# A helical minibinder against a bacterial CBS domain-containing protein

The starting design was a 63-residue minibinder that rested its first and third helices against a largely helical surface of a bacterial CBS domain-containing protein. All structures and binding effects described here were predicted by computation, and none was measured.

Target sequence: MKTVREILLDKGNQVWSVSPDSTVFEALQLMAEKNTGALLVMKEDRVAGIMTERDYARKVVLLGKVSKELLVKEIMSTTIFYVEPSFSTEDCMALMIDKRVRHLPVMHNGKLEGIISIGDVVKGVIDEKEFIISQLENYIKGERG

Starting binder: DDDGRIFSPKEVVLRVAIIYYLSDKGEYKKALAIAKEVAKRTKRPNALELANEYIEEFEEKLQ

Computed backbone of the complex, before any changes:
Amino acid sequence: MKTVREILLDKGNQVWSVSPDSTVFEALQLMAEKNTGALLVMKEDRVAGIMTERDYARKVVLLGKVSKELLVKEIMSTTIFYVEPSFSTEDCMALMIDKRVRHLPVMHNGKLEGIISIGDVVKGVIDEKEFIISQLENYIKGERG
Amino acid sequence: DDDGRIFSPKEVVLRVAIIYYLSDKGEYKKALAIAKEVAKRTKRPNALELANEYIEEFEEKLQ
């Protein structure tokens, strides 16, 4: 069963962050530079929230606001759902569906170990099912043969 | 067989993953069909809302 730990081994553990007092423009620059759609918002080693490109589109662009004048804390999500490295991709997908979130920070023993996206989780779910199907097909054919 | 059966949580998870996968590949007709089935066969409010968002997105892309 593919786990969050295995996802992080494939994608890496790097998590990019900004301050709640950074501008939305600065956060967008960092997202572009690091090729990521989400940043953790950190205040003195605490996770204060998550800011995403989706937040920008919905909370800034559609409302006619200016990203250089808004602070990250004004649009960030402050309700955060964490997972652990032992969680399965199916558990993560179920959580993402139930909580309507597309990113899950990974915590272990009180330490931030990474972040996974809906794309990472979907890949894990699809890859796991293909592997399981292939294993069953080989087992059945081998017994006949 | 469409007898009004409700998808289990695991069936919803797999189908939403397939919707996302197909959408990422530009297969919007197939993704839309699955999203409609999820919307029809789930009683979970958040899964229903998500399926409806996909339906709106894909119908717009297919215009």

Helix 1 of the binder supplied most of the nonpolar contact. Its V13 and V16 sat against target M93 and I97, with V13 also reaching A94, and L14 lay along target K129. Farther along, A17 met target V122 and V125, Y20 covered I118, G119 and V122, and Y21 leaned on I126.

Helix 3 was more polar. Binder N46 formed a hydrogen bond to the backbone of target D98, E49 made a salt bridge with R100, and E53 paired with both R54 and R100. Among these polar groups, binder L50 rested on target I97.

Each mutant was compared with the parent sequence, meaning the best design at that point. Substitutions always refer to the binder.

## Helix 1 and the nonpolar patch

Y20W ranked far lower than the parent sequence. The tyrosine had lain across target I118, G119 and V122, where glycine's lack of a side chain lets a ring approach the helix closely. The mutant could not be placed reliably on the target, so it is only an inference that the larger indole did not fit this space.

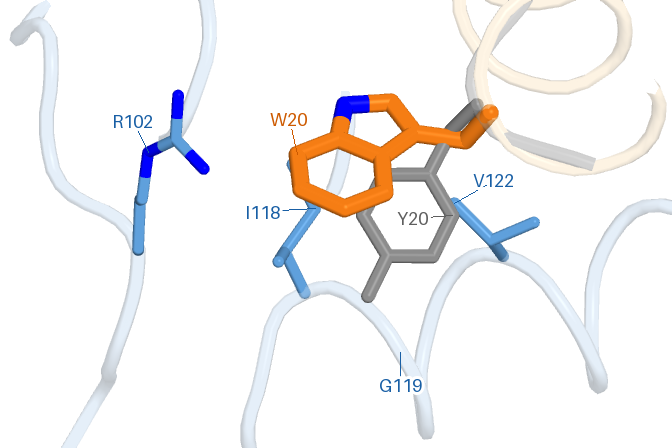
Y20W overlaid on the parent's pose, with the old side chain in gray, the new one in orange, and target R102, I118, G119 and V122 in blue. In every panel, a dashed line is a polar contact in that particular model; the text counts only contacts that most of the models share.

Predicted binding was also much weaker with Y21V. The parent's ring had rested against target I126, whereas the mutant had no dependable binding arrangement. A short, branched valine probably could not span that distance, and it is also less suited to a helix.

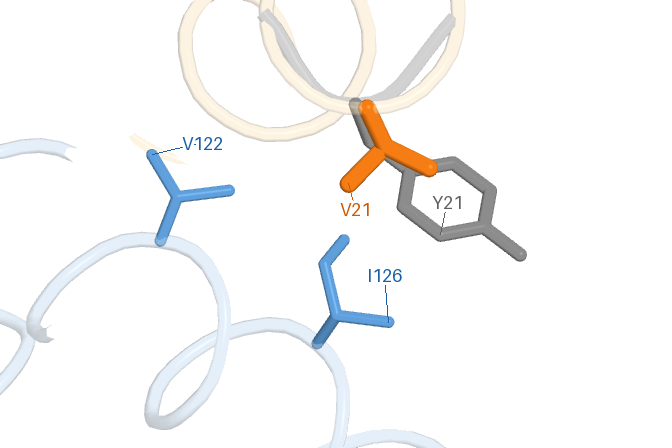
Y21V superimposed on the parent's pose, beside target V122 and I126.

A17W/Y21I was predicted to bind far worse. Binder A17 had fitted against target V122 and V125, and Y21 against I126, but no trustworthy complex emerged for the mutant. Tryptophan may have crowded a space suited to a methyl group, or isoleucine may have been a poor replacement for the ring. The two effects could not be separated.

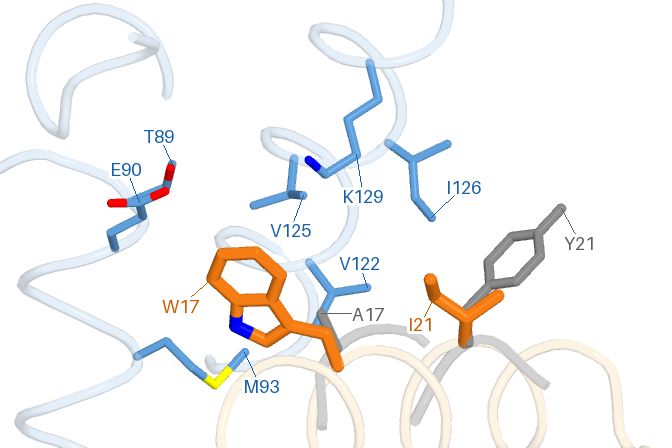
A17W/Y21I with nearby target residues, including M93, V122, V125 and I126.

L14K/D24M ranked about level with the parent sequence and was not kept. Leucine had lain against target K129, while the new lysine only grazed E90, F131 and Q135, and binder A17 lost its contact with target V122. Position 24 made no lasting target contact as either residue. The leucine's packing seemed dispensable at this stage, unless the methionine masked a cost.

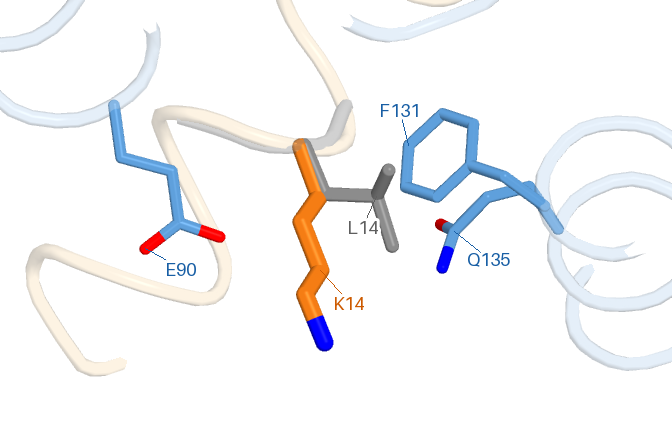
L14K near target E90, F131 and Q135, with the parent overlaid on the mutant's pose.

With V16I/I18V, predicted binding was essentially unchanged, and the starting design remained the parent. Isoleucine at 16 kept valine's contacts with target M93 and I97, suggesting room for an extra carbon. Position 18 exchanged a glancing contact with target I126 for packing against I133, while binder L50 came away from target I97. The gain and the loss may have offset each other.

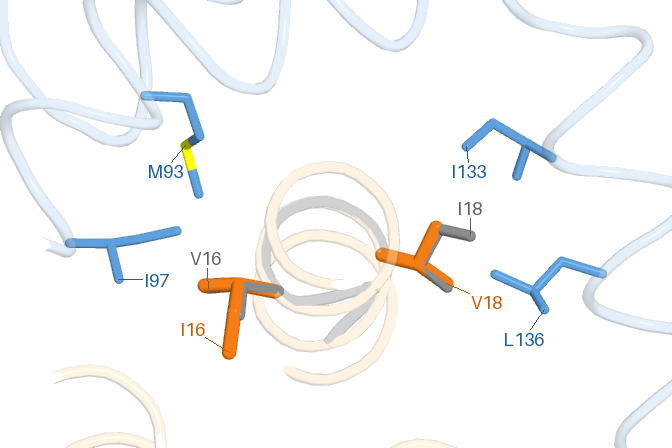
V16I/I18V with target M93, I97, I133 and L136, the parent superimposed on the mutant's pose.

## Helix 3 and the target's arginines

Y20R/E53Q ranked far lower. In the parent, Y20 covered target I118, G119 and V122, and E53 paired with R54 and R100; the mutant's placement was too uncertain to assign contacts. Arginine put a charge where a ring had covered nonpolar surface, and glutamine removed a charge that complemented the target. Either could have accounted for the decline.

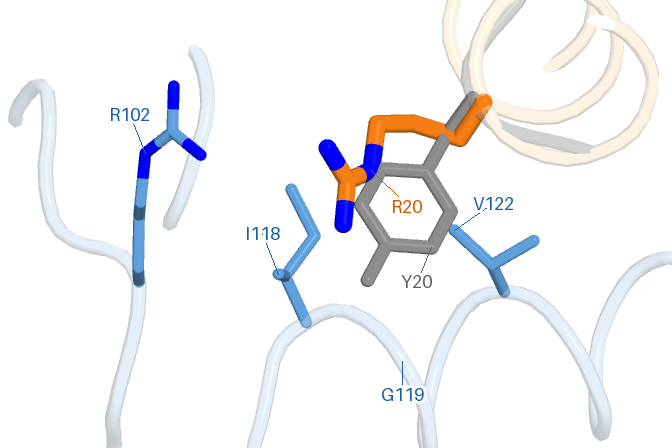
Y20R placed on the parent's pose, near target R102, I118, G119 and V122.

On its own, E53W made predicted binding much weaker. The glutamate's salt bridges to target R54 and R100 were no longer possible, and no reliable complex was obtained. A bulky, neutral ring was probably a poor match for this positively charged region, although lost charge and added size could both have mattered.

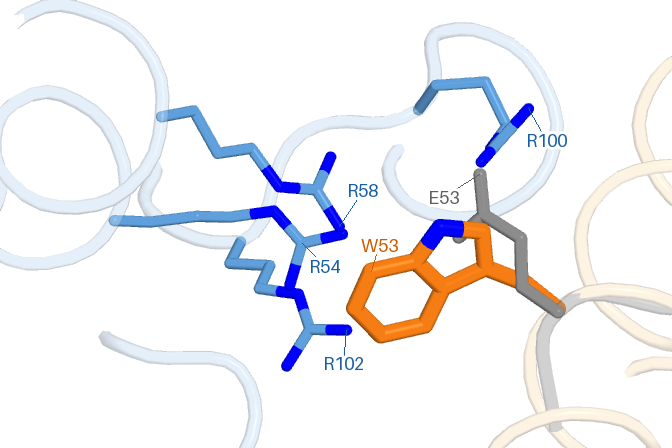
E53W overlaid on the parent's pose, among target R54, R58, R100 and R102.

The L50R mutant was likewise predicted to bind far worse. Leucine had rested on target I97, and with arginine the binder found no convincing position. The substitution plausibly gave up nonpolar packing while bringing a positive charge close to target R100 and R102.

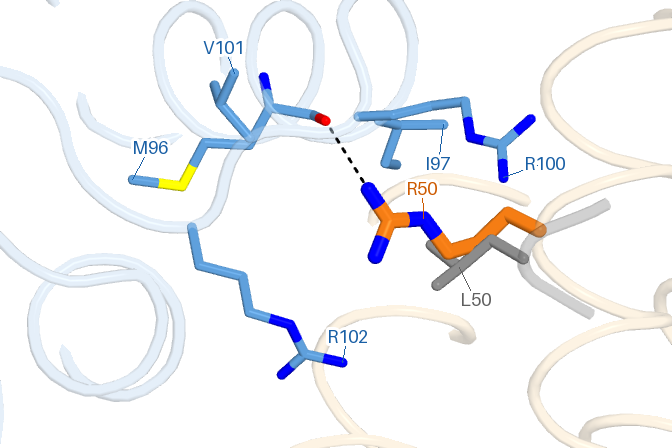
L50R with target M96, I97, R100, V101 and R102.

## The margins of the interface

I18K/R44M ranked higher and became the parent sequence. Lysine at 18 only brushed target I126, as isoleucine had, and loop position 44 had no persistent target contact before or after. Elsewhere, binder A17 gained contact with target M93, and E53 lost its salt bridge to R54. These contacts did not clearly explain the improvement, and this comparison could not divide the credit between the substitutions.

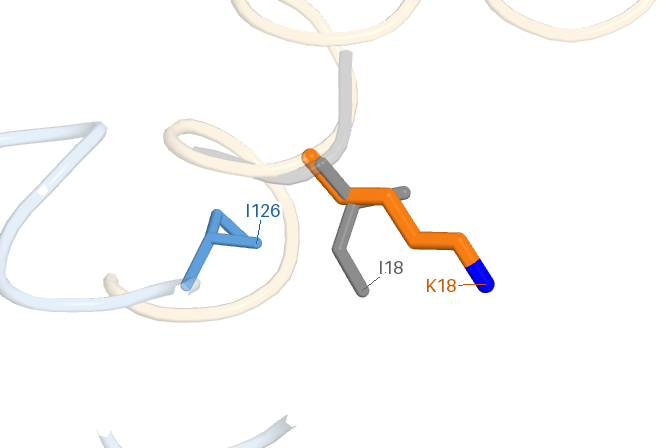
I18K beside target I126.

D24A/N52K made no appreciable difference to predicted binding and was not carried forward. Neither position engaged the target steadily in either design. Binder E53 regained its salt bridge to target R54, which suggested that this particular pairing had little influence on the ranking.

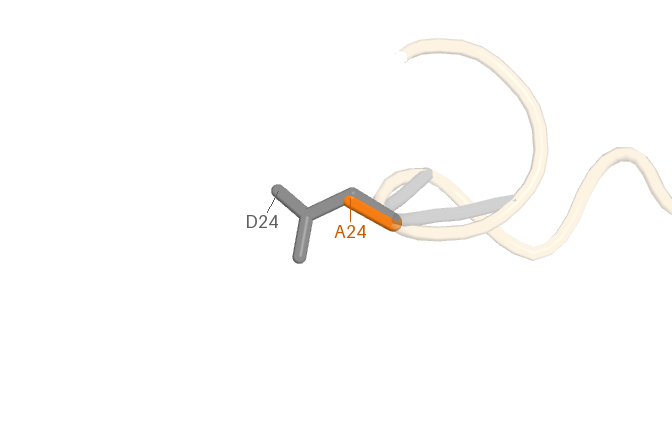
D24A with the parent overlaid on the mutant's pose and no target residue near enough to be drawn.

Predicted binding was stronger with R15A/K29R, and both substitutions entered the parent sequence. R15 had made no regular target contact, and the alanine just grazed target L136. Position 29, in helix 2, stayed out of the interface. The binder shifted as a whole, however, and its N-terminal loop gained contacts: R5 with target Y139, and F7 with L136 and Y139. Binder N46 meanwhile stopped packing against target R100. Removing the long arginine at 15 may have let the binder settle against the target's C-terminal helix, but neither substitution was tested alone.

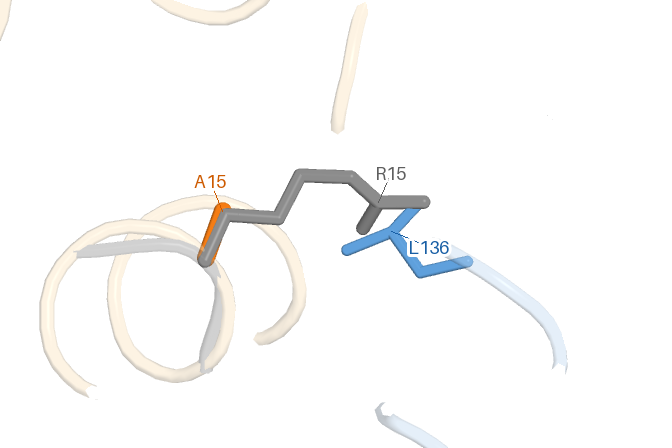
R15A near target L136, with the parent superimposed on the mutant's pose.

## Around target E90 to D98

V13Y/Y20F ranked far lower than this new parent. Valine had contacted target M93, A94 and I97, and tyrosine kept only A94 and I97. Phenylalanine at 20 met target R102 and I118, leaving G119 and V122. Contacts that the parent made farther away also disappeared: binder E11 left target L136, and R41 lost its packing and hydrogen bond with Y139. Extra bulk at 13 may have displaced the binder, although the missing hydroxyl at 20 could also have contributed.

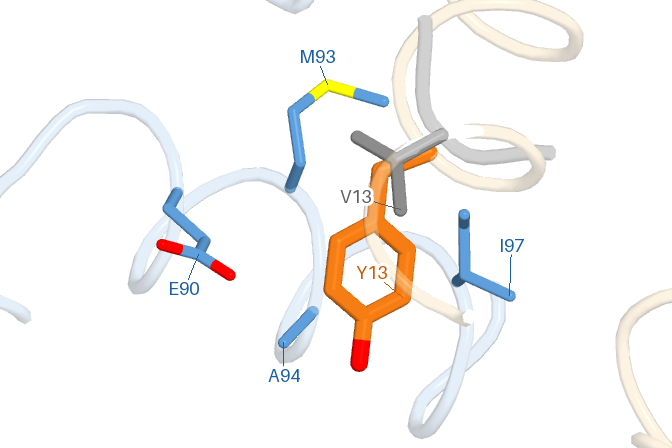
V13Y with target E90, M93, A94 and I97.

K10Y was predicted to bind much worse. The lysine had lain against target E90, close to the like charge of K129. Tyrosine removed that potential repulsion, formed a hydrogen bond to E90 and packed against E90 and I132. These apparently favorable contacts did not explain the result, a reminder that a tidier local picture need not mean a higher-ranking design.

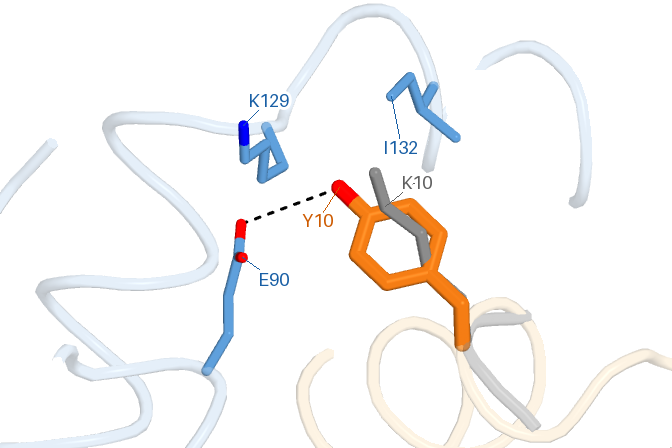
K10Y among target E90, K129 and I132.

K10H/N46K ranked about the same as the parent sequence, which was retained. Histidine kept only a light touch on target E90. Lysine at 46 still lay against target D98 but lacked asparagine's hydrogen bond to the backbone, and binder F7 lost contact with target I140. Neither that hydrogen bond nor a lysine at 10 appeared essential, though the substitutions might have compensated for each other.

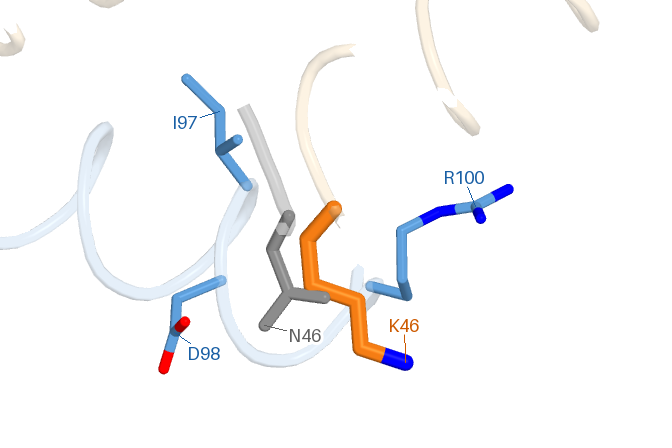
N46K beside target I97, D98 and R100.

## The target's C-terminal helix and the far end of binder helix 1

F7L weakened predicted binding. In the parent, this loop phenylalanine spread over target L136, Y139 and I140, whereas leucine barely reached L136. Binder E11 also lost its contact with L136. Nonpolar character alone was apparently insufficient, perhaps because a broad, flat ring covered this stretch of helix better than a branched side chain.

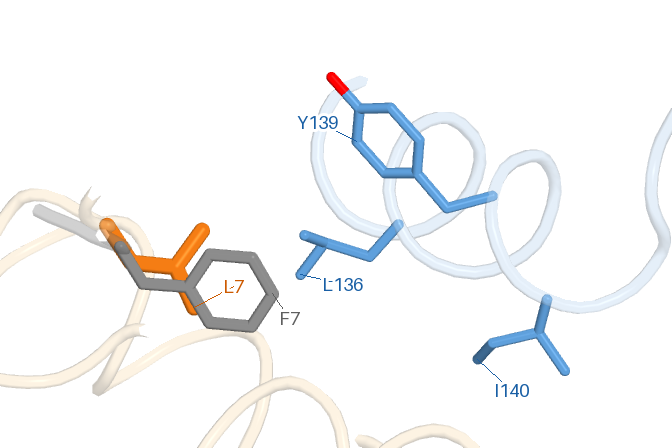
F7L with target L136, Y139 and I140.

The reversion K18I ranked far lower. By now the parent's lysine lay along target I133 and E137 and formed a salt bridge with E137. Isoleucine merely skimmed I126, and the binder's loop lost the contacts of R5 with target Y139 and of F7 with L136 and Y139. Lysine offers both a hydrocarbon stem for packing and a charged tip for pairing, and together these probably helped hold the binder against this helix. The single substitution isolated the value of K18 in this parent, although its salt bridge had not been seen when it first entered the design.

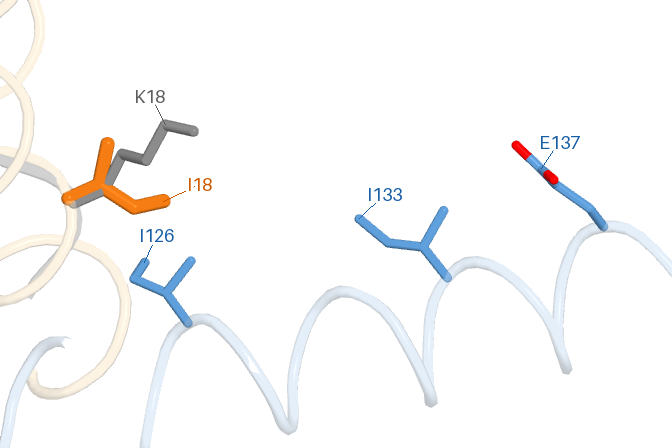
K18I near target I126, I133 and E137.

D24Q was predicted to bind better and was carried into the parent sequence. Neither aspartate nor glutamine held a steady contact with the target, and binder F7 lost its packing against target L136, so the contacts offered no explanation. Glutamine generally suits a helix better than aspartate. So do methionine and alanine, however, and both had removed the same charge without a gain, albeit in earlier parents and alongside other substitutions.

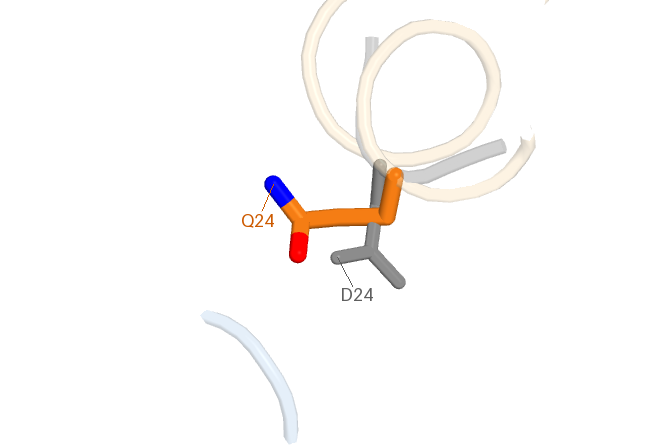
D24Q, with no target residue close enough to appear.

For K18I/A47V, predicted binding was far weaker. The parent's K18 contacted target I126, I133 and E137, including the salt bridge, while isoleucine had no stable partner. Position 47 only brushed target I97 as either alanine or valine. The binder shifted, bringing V12 onto target I97 but losing the D3 hydrogen bond and R5 packing at target Y139, as well as the contact of K10 with E90. Given the earlier reversion, losing the lysine was probably enough to explain the decline, and the effect of A47V remained unknown.

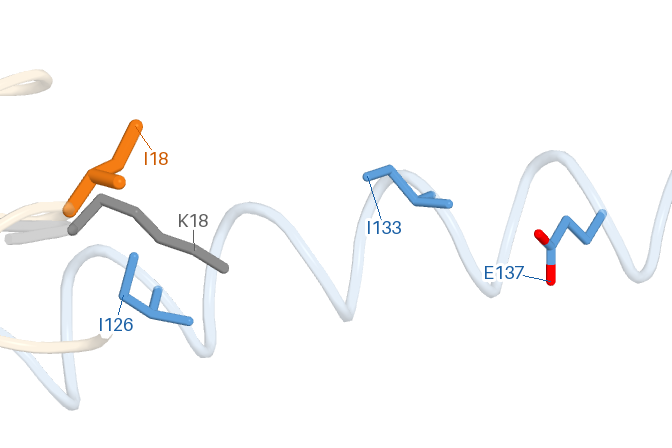
K18I from the K18I/A47V mutant, with target I126, I133 and E137.

L14P/K18I also ranked far lower. Binder L14 had come to lie against target K129, I132 and I133, but proline only grazed V125, and isoleucine again kept none of the contacts of K18. Binder D3, R5 and F7 all lost hold of target Y139, while N46 gained a hydrogen bond to D98. Proline lacks the backbone NH needed for helical hydrogen bonding and may have distorted helix 1, but its cost could not be separated from that of K18I.

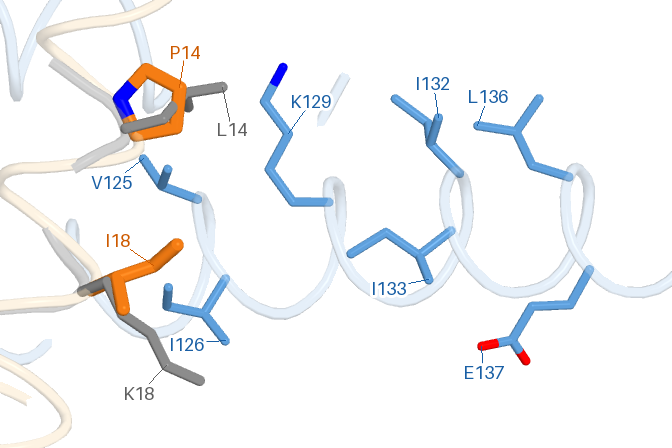
L14P/K18I with target residues including V125, K129, I132, I133 and E137.

## The whole interface

The best design overall carried R15A/I18K/D24Q/K29R/R44M. It ranked far higher than the starting design, and its interface was predicted with confidence.

Final binder: DDDGRIFSPKEVVLAVAKIYYLSQKGEYRKALAIAKEVAKRTKMPNALELANEYIEEFEEKLQ

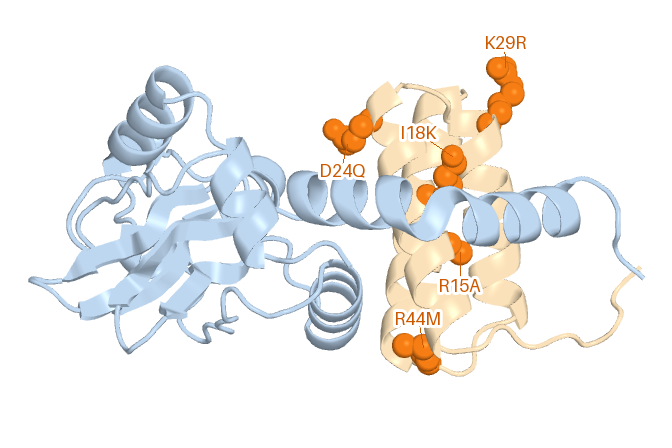
The final complex, with the target in pale blue, the binder in pale orange and the side chains that differ from the starting design as orange spheres.

The predictions favored a binder that covered the target's nonpolar patch with closely fitted side chains from helix 1. That meant compact residues at 13 and 16 against target M93 and I97, alanine at 17 against V122 and V125, and tyrosines at 20 and 21 over I118, G119, V122 and I126. Isoleucine was tolerated at 16. On helix 3, they favored leucine at 50 against target I97 and glutamate at 53 facing R54, R58 and R100, with binder E49 also pairing with R100.

Along the target's C-terminal helix, the clearest predicted preferences were lysine at 18, reaching I133 and E137, and phenylalanine at 7, against Y139. In the final model, binder D3, R5 and R41 also gathered around target Y139, I34 and E37 met I140, and E37 paired with R144, although these binder positions were never varied. Glutamine at 24 was favored for reasons the contacts did not reveal, while A15, R29 and M44 were supported only as members of pairs.

The predictions argued against tryptophan at 20 or 53, valine at 21, arginine at 50, tyrosine at 10, leucine at 7 and a return to isoleucine at 18. Large rings at 13 or 17 and proline at 14 also looked best avoided, though that evidence came only from mutants carrying another substitution.